A Minibinder for a Housefly Glutathione S-Transferase

The starting design was an 89-residue minibinder set against the C-terminal domain of glutathione S-transferase 3 from Musca domestica. All structures and binding effects described here were predicted by computer, and none was measured.

Target: CPKKRALINQRLYFDMGTLWKSYADYTYPQFRENKPADPELFKKFESALEFLNIFLSQSKYAAGQTMTLADLAILASVSTFDVVQMDLSKYEHILRWYNMLKDTAPGAAENWAGCLEMKKYF

Starting design: MSLREFFDPNDESMRMFYFGKLKPLVKGALAEFSPETLAELVEFLAELVAMFLGKDYDVDVEKMSEEERKELARELWEELKEFVEEKSR

Co-folded model of the target and the binder:
């Protein structure tokens, strides 16, 4: 279905270009260059989380009412935020969605193991 | 306009993107055997390969068997992994 595929693609581009990018821009200078936390970069990360929370307020899954590749990609991002202990408590729709998928999604165990491996670079 | 215009493949933060995101994504999708999930994985990986390695794949997943989709996904993943690890040379 072209409309469903277009939405899935939009969510994958959002994950890569906005959600993950803002996290990396905020965190990598701190962990890789010993620079102080930049509050403007944190605001951009919070804005990405707010967009994700809105998307998940509008549908059960990231790209509609069924699980798709978009959910797997975004789960990898959000589980990274989890493993490094980012405070997600104010994003109720992200939390609902994440708790639904974090232990039951295809590859959940490998996803978490990958997050622990990536944590070595923080 | 291509995604390469937004992502510099030589940027270290983009390489960390692959370690932090792509590995769990690929492993999660490969644990799922639905034809839809495998088809989406192949197209997604081909998009990333085009973006970061400049290689265009003409992928028609509807004409591929499940086994062909799995093999292509594994090959595309290995190309991206080698690029990220800088061990291909």
């Amino acid at each position: 279905c072209p409309k469903k595929r277009a939405l899935i693609n939009q969510r994958l581009y959002f994950d890569m270009g906005t959600l993950w990018k803002s996290y990396a821009d905020y965190t990598y200078p701190q962990f890789r260059e010993n620079k102080p936390a930049d509050p403007e970069l944190f605001k951009k990360f919070e804005s990405a989380l707010e967009f994700l929370n809105i998307f998940l307020s509008q549908s059960k899954y990231a790209a509609g009412q069924t699980m798709t590749l978009a959910d797997l990609a975004i789960l990898a991002s959000v589980s990274t935020f989890d493993v490094v202990q980012m405070d997600l408590s104010k994003y109720e729709h992200i939390l609902r969605w994440y708790n639904m998928l974090k232990d039951t999604a295809p590859g959940a165990a490998e996803n978490w193991a990958g997050c622990l491996e990536m944590k070595k670079y923080f | 306009m291509s995604l390469r215009e937004f992502f510099d493949p030589n940027d270290e933060s983009m390489r960390m993107f692959y370690f932090g995101k792509l590995k769990p994504l690929v492993k999660g999708a490969l644990a799922e055997f639905s034809p839809e999930t495998l088809a989406e994985l192949v197209e997604f990986l081909a998009e990333l390969v085009a973006m970061f390695l400049g290689k265009d794949y003409d992928v028609d997943v509807e004409k591929m068997s499940e086994e062909e989709r799995k093999e292509l996904a594994r090959e595309l993943w290995e190309e991206l992994k080698e690029f990220v690890e800088e061990k291909s040379r």

The binder lay across a mostly helical surface. From its first helix, K21 formed a salt bridge with target D15 and hydrogen bonds to target S77 and the backbone of A73, while L25 rested on target L69, L72 and A73. From its second helix, E43 paired with target R5. Each candidate was made from, and compared with, the best design so far, called the working design. Swaps always refer to binder residues.

The first candidate was G28->M, in the first helix, where glycine only grazed target L72, P106 and G107. When assessed, it was predicted to outperform the starting design. Methionine packed against all three and also reached target A76 and N111, so its flexible, nonpolar chain probably filled space that glycine had left empty. This became the working design.

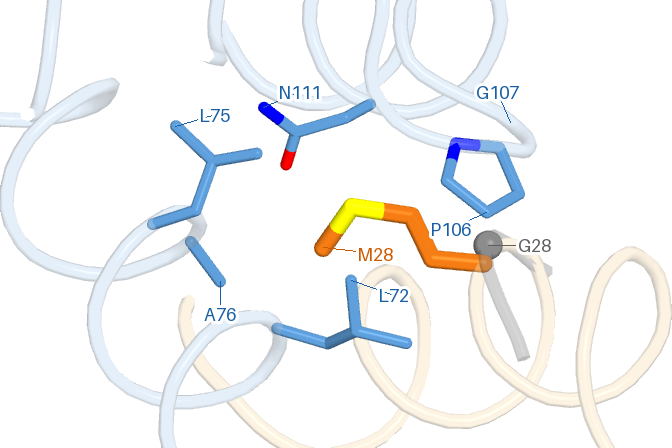
G28->M beside target L72, L75, A76, P106, G107 and N111, with the old side chain gray, the new one orange and target residues blue. These views use one predicted model apiece and draw its polar contacts as dashes; the description keeps to bonds found in a majority of the models.

L25->Y changed the leucine resting on target L69, L72 and A73. The swap was predicted to be very detrimental to binding and was dropped. No reliable pose emerged, which suggests that this nonpolar patch suited leucine much better than a bulky ring tipped with a hydroxyl.

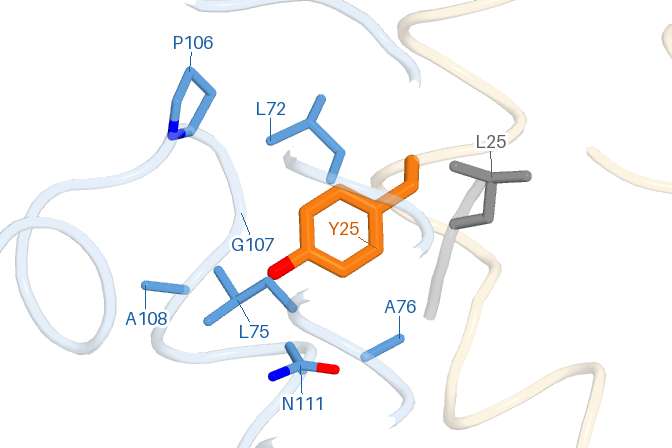
L25->Y with target L72, L75, A76, P106 and N111.

E47->Q altered a second-helix glutamate that, in the working design, only brushed target Y13. After the swap the binder was predicted to bind more tightly. Glutamine made a hydrogen bond to Y13, and a neutral amide may be easier than a charge to seat at an interface, since it costs less to strip of water. The swap was kept.

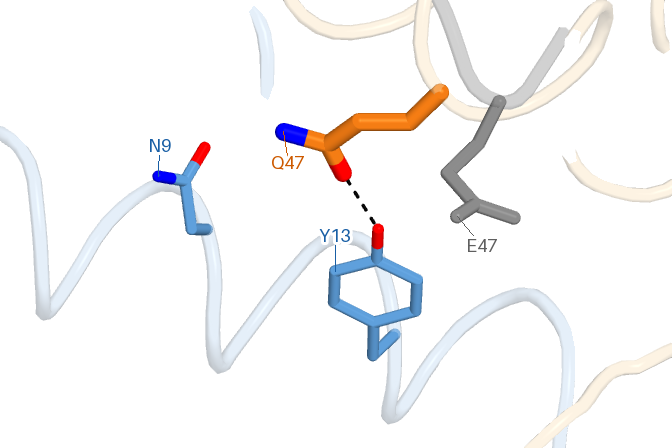
E47->Q with target N9 and Y13.

F7->W enlarged a loop residue that lay against target M16 and W20. Predicted affinity was compromised, and phenylalanine stayed. Tryptophan found no lasting contact, and binder K21 stopped packing on target S77. The larger ring apparently could not take over the old one's place.

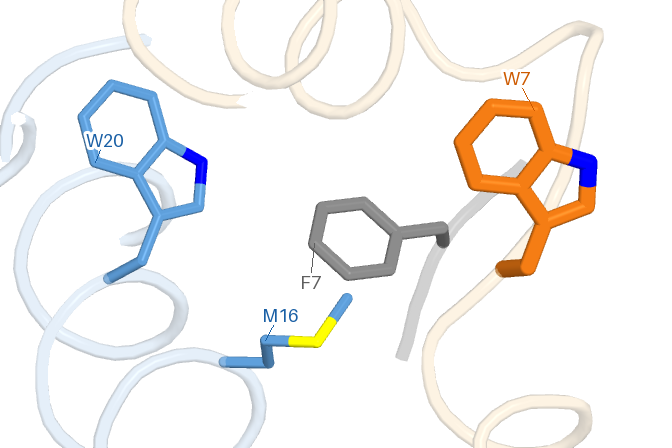
F7->W with target M16 and W20.

M28->G removed the methionine, then packed on target L72, P106, G107 and N111. Against the target, this candidate was predicted to perform far worse than the working design. Glycine kept only a faint touch on L72 and P106, and binder F17, F19 and K21 also lost packing. The reversal supported the idea that this space needs filling, and methionine was retained.

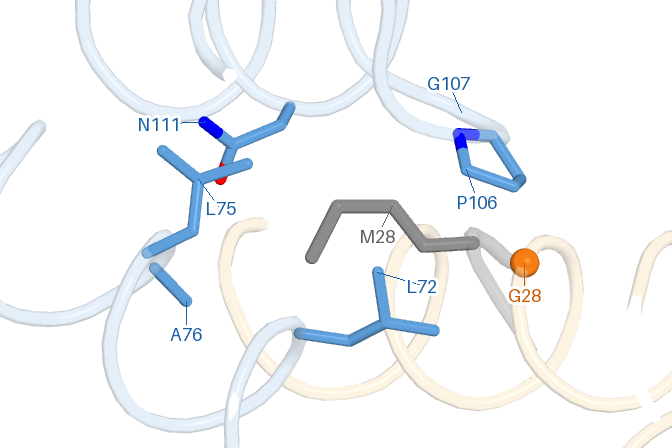
M28->G with target L72, L75, A76, P106, G107 and N111.

G20->S added a small polar side chain where the first helix skimmed target A76, T80, G114 and M118. The modelled grip loosened greatly, and the swap was rejected. Serine held no steady contact, the salt bridge from binder E12 to target R32 vanished, and packing on target Y121 and F122 was lost. Glycine probably lets the helix approach so closely here that even serine pushes it away.

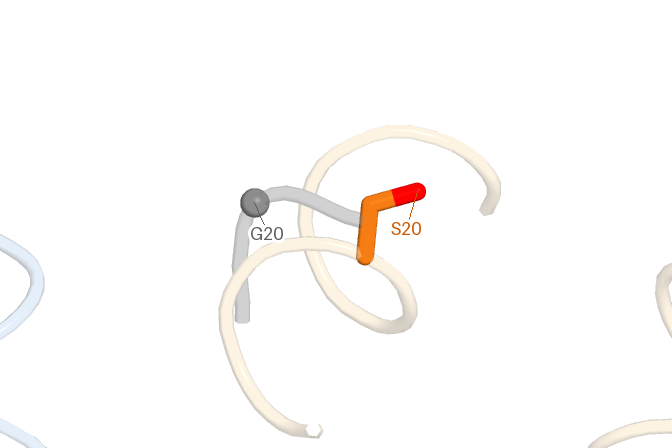
G20->S, with the old binder laid onto the new pose and no target residue near enough to draw.

K27->T/T37->I changed a lysine lying on target E110 and a second-helix threonine with no stable contact. On assessment, this candidate was predicted to outperform the working design, and both swaps were carried forward. Threonine still packed on E110, isoleucine reached target T68, and binder P24 and F44 gained packing on target A76 and L69, respectively. A broader nonpolar contact may have helped, but neither swap could be credited alone.

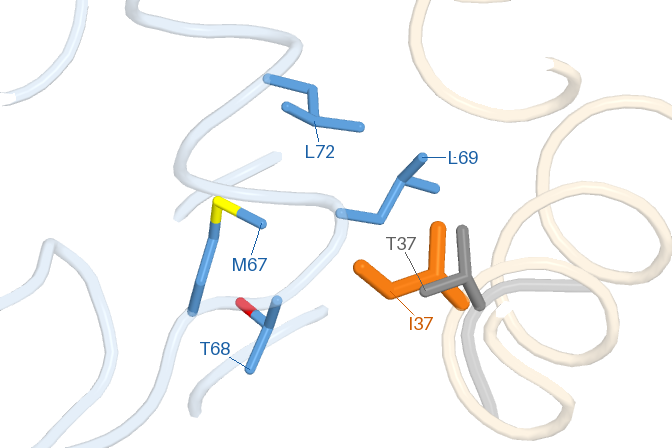
The T37->I swap with target M67, T68, L69 and L72.

E12->N/L41->M replaced the glutamate that packed on target Y28 and formed a salt bridge with R32, along with a leucine on target L69. The pair was expected to be highly detrimental to binding and was discarded. The candidate had no trustworthy pose. Asparagine cannot form the salt bridge, and methionine lacks leucine's branched shape, so either could have been responsible.

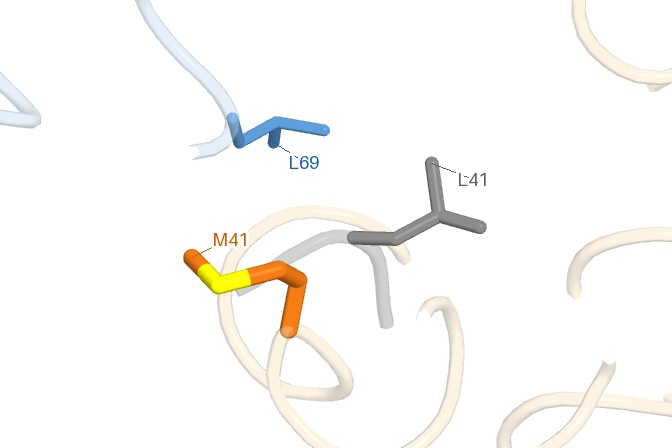
The L41->M swap with target L69, the candidate laid onto the earlier design's pose.

F7->W was tried in the current working design, where phenylalanine no longer had a steady contact. Afterward the binder was predicted to bind much more loosely, and the swap was set aside. Tryptophan made no steady contact either, but the pose shifted, and binder M16, P24 and I37 lost packing on target Y28, A76 and T68, respectively. The contacts did not reveal why it moved.

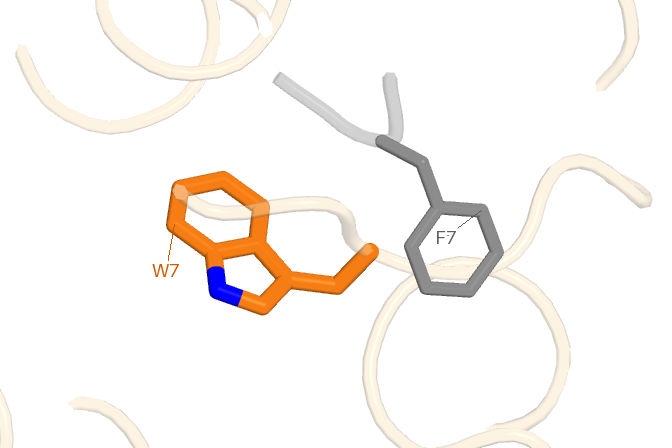
F7->W, with the old binder laid onto the new pose and no target residue within drawing range.

F6->L/E43->Y changed a loop phenylalanine with no regular contact and the glutamate paired with target R5. Predicted affinity fell, so neither was adopted. Leucine gained packing on target M16, but tyrosine scarcely reached R5. The lost salt bridge may have outweighed the new packing, though the swaps were not tested apart.

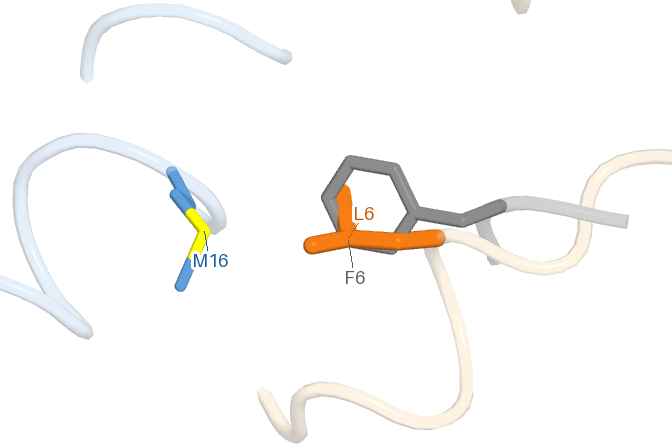
The F6->L swap with target M16.

F19->M/L48->I altered a phenylalanine on target M118 and Y121 and a leucine on target M16. This candidate was predicted to perform far worse against the target and went no further. It gave no dependable pose. Both swaps kept nonpolar character, so shape may have mattered: methionine has no flat ring, and isoleucine branches next to the backbone, which suits a helix less well.

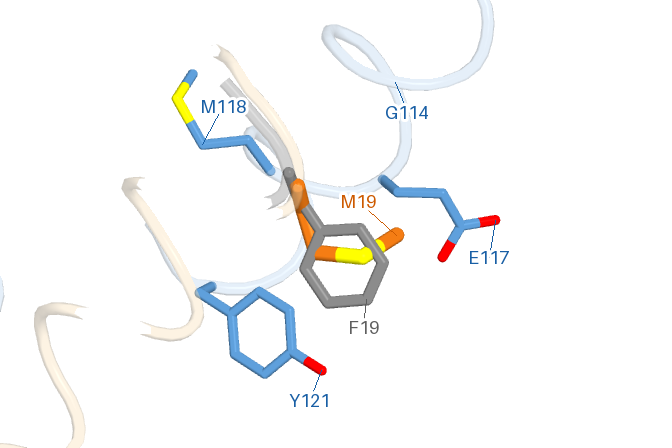
The F19->M swap with target G114, E117, M118 and Y121.

L25->Q/F44->W changed the leucine on target L69, L72 and A73 and the phenylalanine on target L12, M16 and L69. The computed grip loosened sharply, and both original residues stayed. No convincing pose was found. Glutamine brought a polar group to a nonpolar patch, echoing the tyrosine tried there, but tryptophan might equally have crowded its own site.

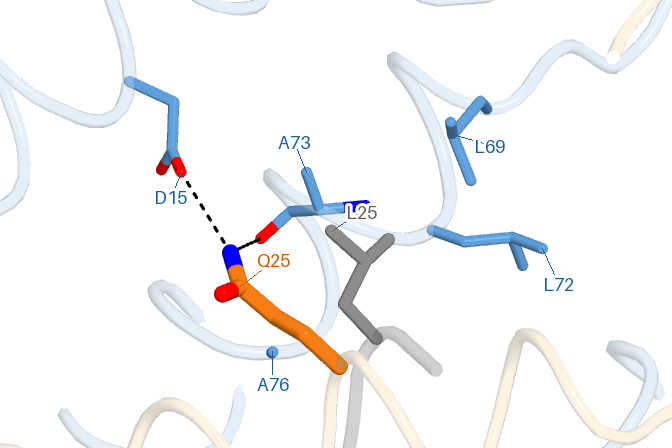
The L25->Q swap with target D15, L69, L72, A73 and A76.

A31->V enlarged a first-helix alanine that sat against target P106. Once assessed, it was predicted to underperform the working design and was not kept. Valine packed on target G107 instead, and binder P24 lost contact with target A76. The branched side chain may have been slightly too wide for the space beside this target loop.

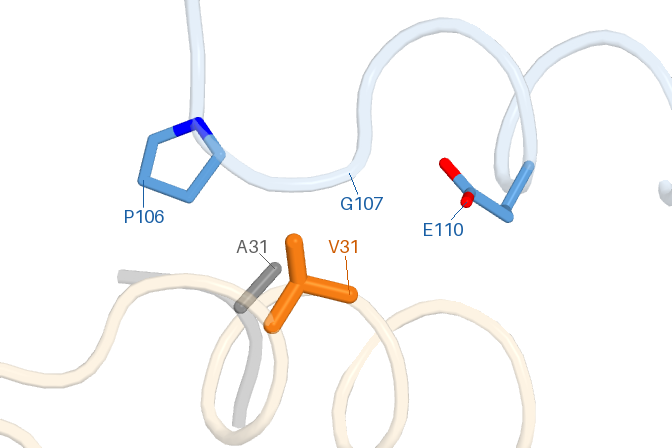
A31->V with target P106, G107 and E110.

N10->H replaced a loop asparagine hydrogen-bonded to target Y28. The swap was predicted to be neutral for binding, so asparagine remained. Histidine made no persistent contact, while binder F44 gained packing on target Y13 and binder M28 lost it on target P106. The hydrogen bond seemed to contribute little, or its loss was offset.

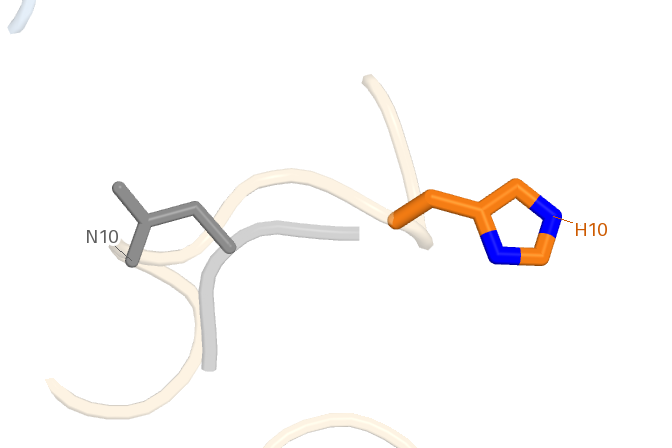
N10->H, with the old binder laid onto the new pose and no target residue close enough to show.

I37->V/E43->D shortened both the isoleucine on target T68 and the glutamate paired with target R5. After these swaps the binder was expected to bind more loosely, and they were dropped. Valine merely grazed target L69, and aspartate, despite keeping the charge, hardly touched R5. Reach seemed to matter at one or both positions.

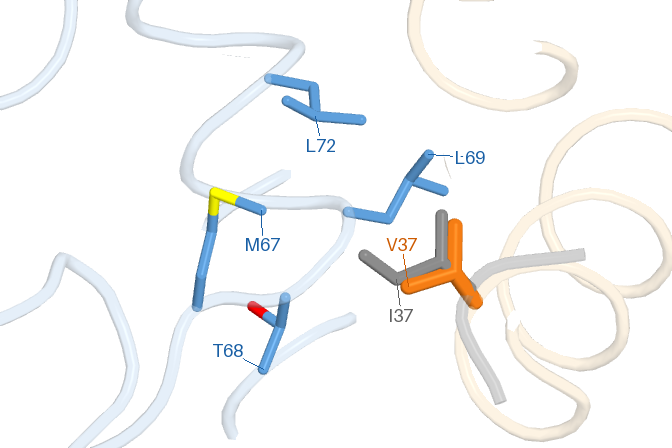
The I37->V swap with target M67, T68, L69 and L72.

E32->A trimmed a first-helix glutamate lying against target P106. Predicted affinity improved, and the swap joined the working design. Alanine kept the P106 contact, binder S13 and K21 regained packing on target Y28 and S77, respectively, and binder P24 lost it on target A76. Proline offers a carboxylate no partner, so a small, helix-favoring methyl group probably served better.

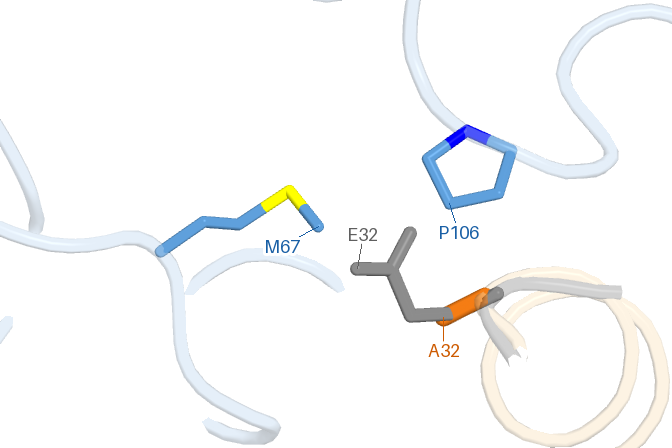
E32->A with target M67 and P106.

F7->W was then made in this working design, whose phenylalanine also lacked a steady contact. The candidate was predicted to perform on par with it and was not adopted. Tryptophan again failed to settle on the target. Its cost apparently depended on the rest of the binder, in a way the contacts did not explain.

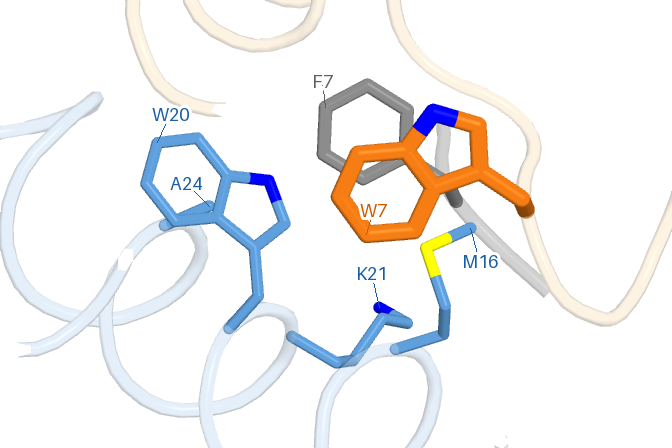
F7->W with target M16, W20, K21 and A24.

F7->W/E40->Q combined that loop swap with a change to the glutamate that packed on target I8 and L69 and hydrogen-bonded to the L69 backbone. The predicted grip neither tightened nor loosened, and the working design stood. Tryptophan just brushed target W20, while glutamine preserved all of glutamate's contacts. An amide can also accept a backbone hydrogen bond, so the charge was probably dispensable.

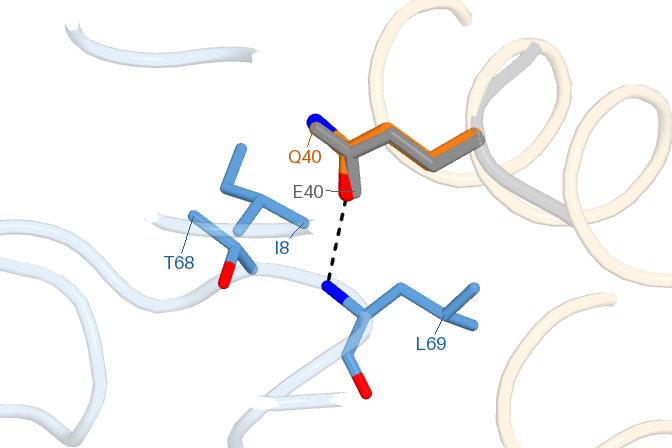
The E40->Q swap with target I8, T68 and L69.

The best design overall was the one reached with E32->A, carrying K27->T/G28->M/E32->A/T37->I/E47->Q. It was predicted to bind far better than the starting design, and its interface was modelled with confidence.

Final design: MSLREFFDPNDESMRMFYFGKLKPLVTMALAAFSPEILAELVEFLAQLVAMFLGKDYDVDVEKMSEEERKELARELWEELKEFVEEKSR

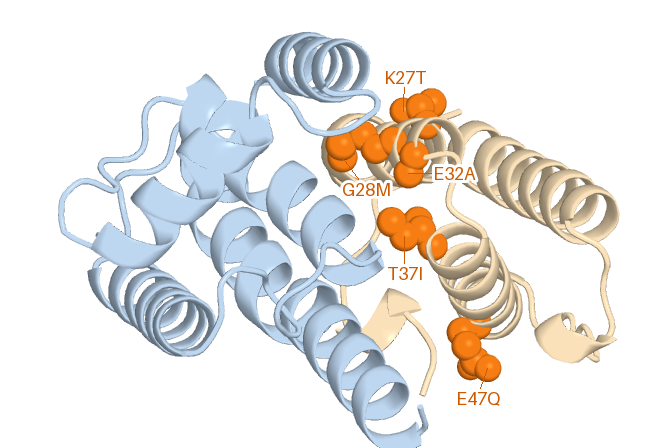
The final complex, with the target pale blue, the binder pale orange and side chains that differ from the start as orange spheres.

The predictions favor a binder that covers the target's nonpolar surface with closely fitted side chains. The clearest case is a long nonpolar residue at binder position 28, filling the space among target L72, L75, P106, G107 and N111. Leucine is favored at binder position 25. Binder I37, L41 and F44 extend the cover around target T68 and L69, and binder F19 lies on target M118 and Y121, although these four were varied only in paired swaps. Where the first helix passes close to the target, small residues are favored: glycine at 20 and alanine at 31 and 32.

Among polar contacts, the predictions favor keeping full-length glutamates at binder positions 12 and 43, facing target R32 and R5, again on evidence from paired swaps. Binder K21 paired with target D15 in both the starting and final designs but was never varied. Glutamine is preferred to glutamate at binder position 47, though its hydrogen bond to target Y13 was not among the final contacts, and either appears acceptable at 40. The changes to avoid are added bulk at 20 or 31, a large or polar side chain at 25, an empty site at 28, and tryptophan at 7, which never improved predicted binding.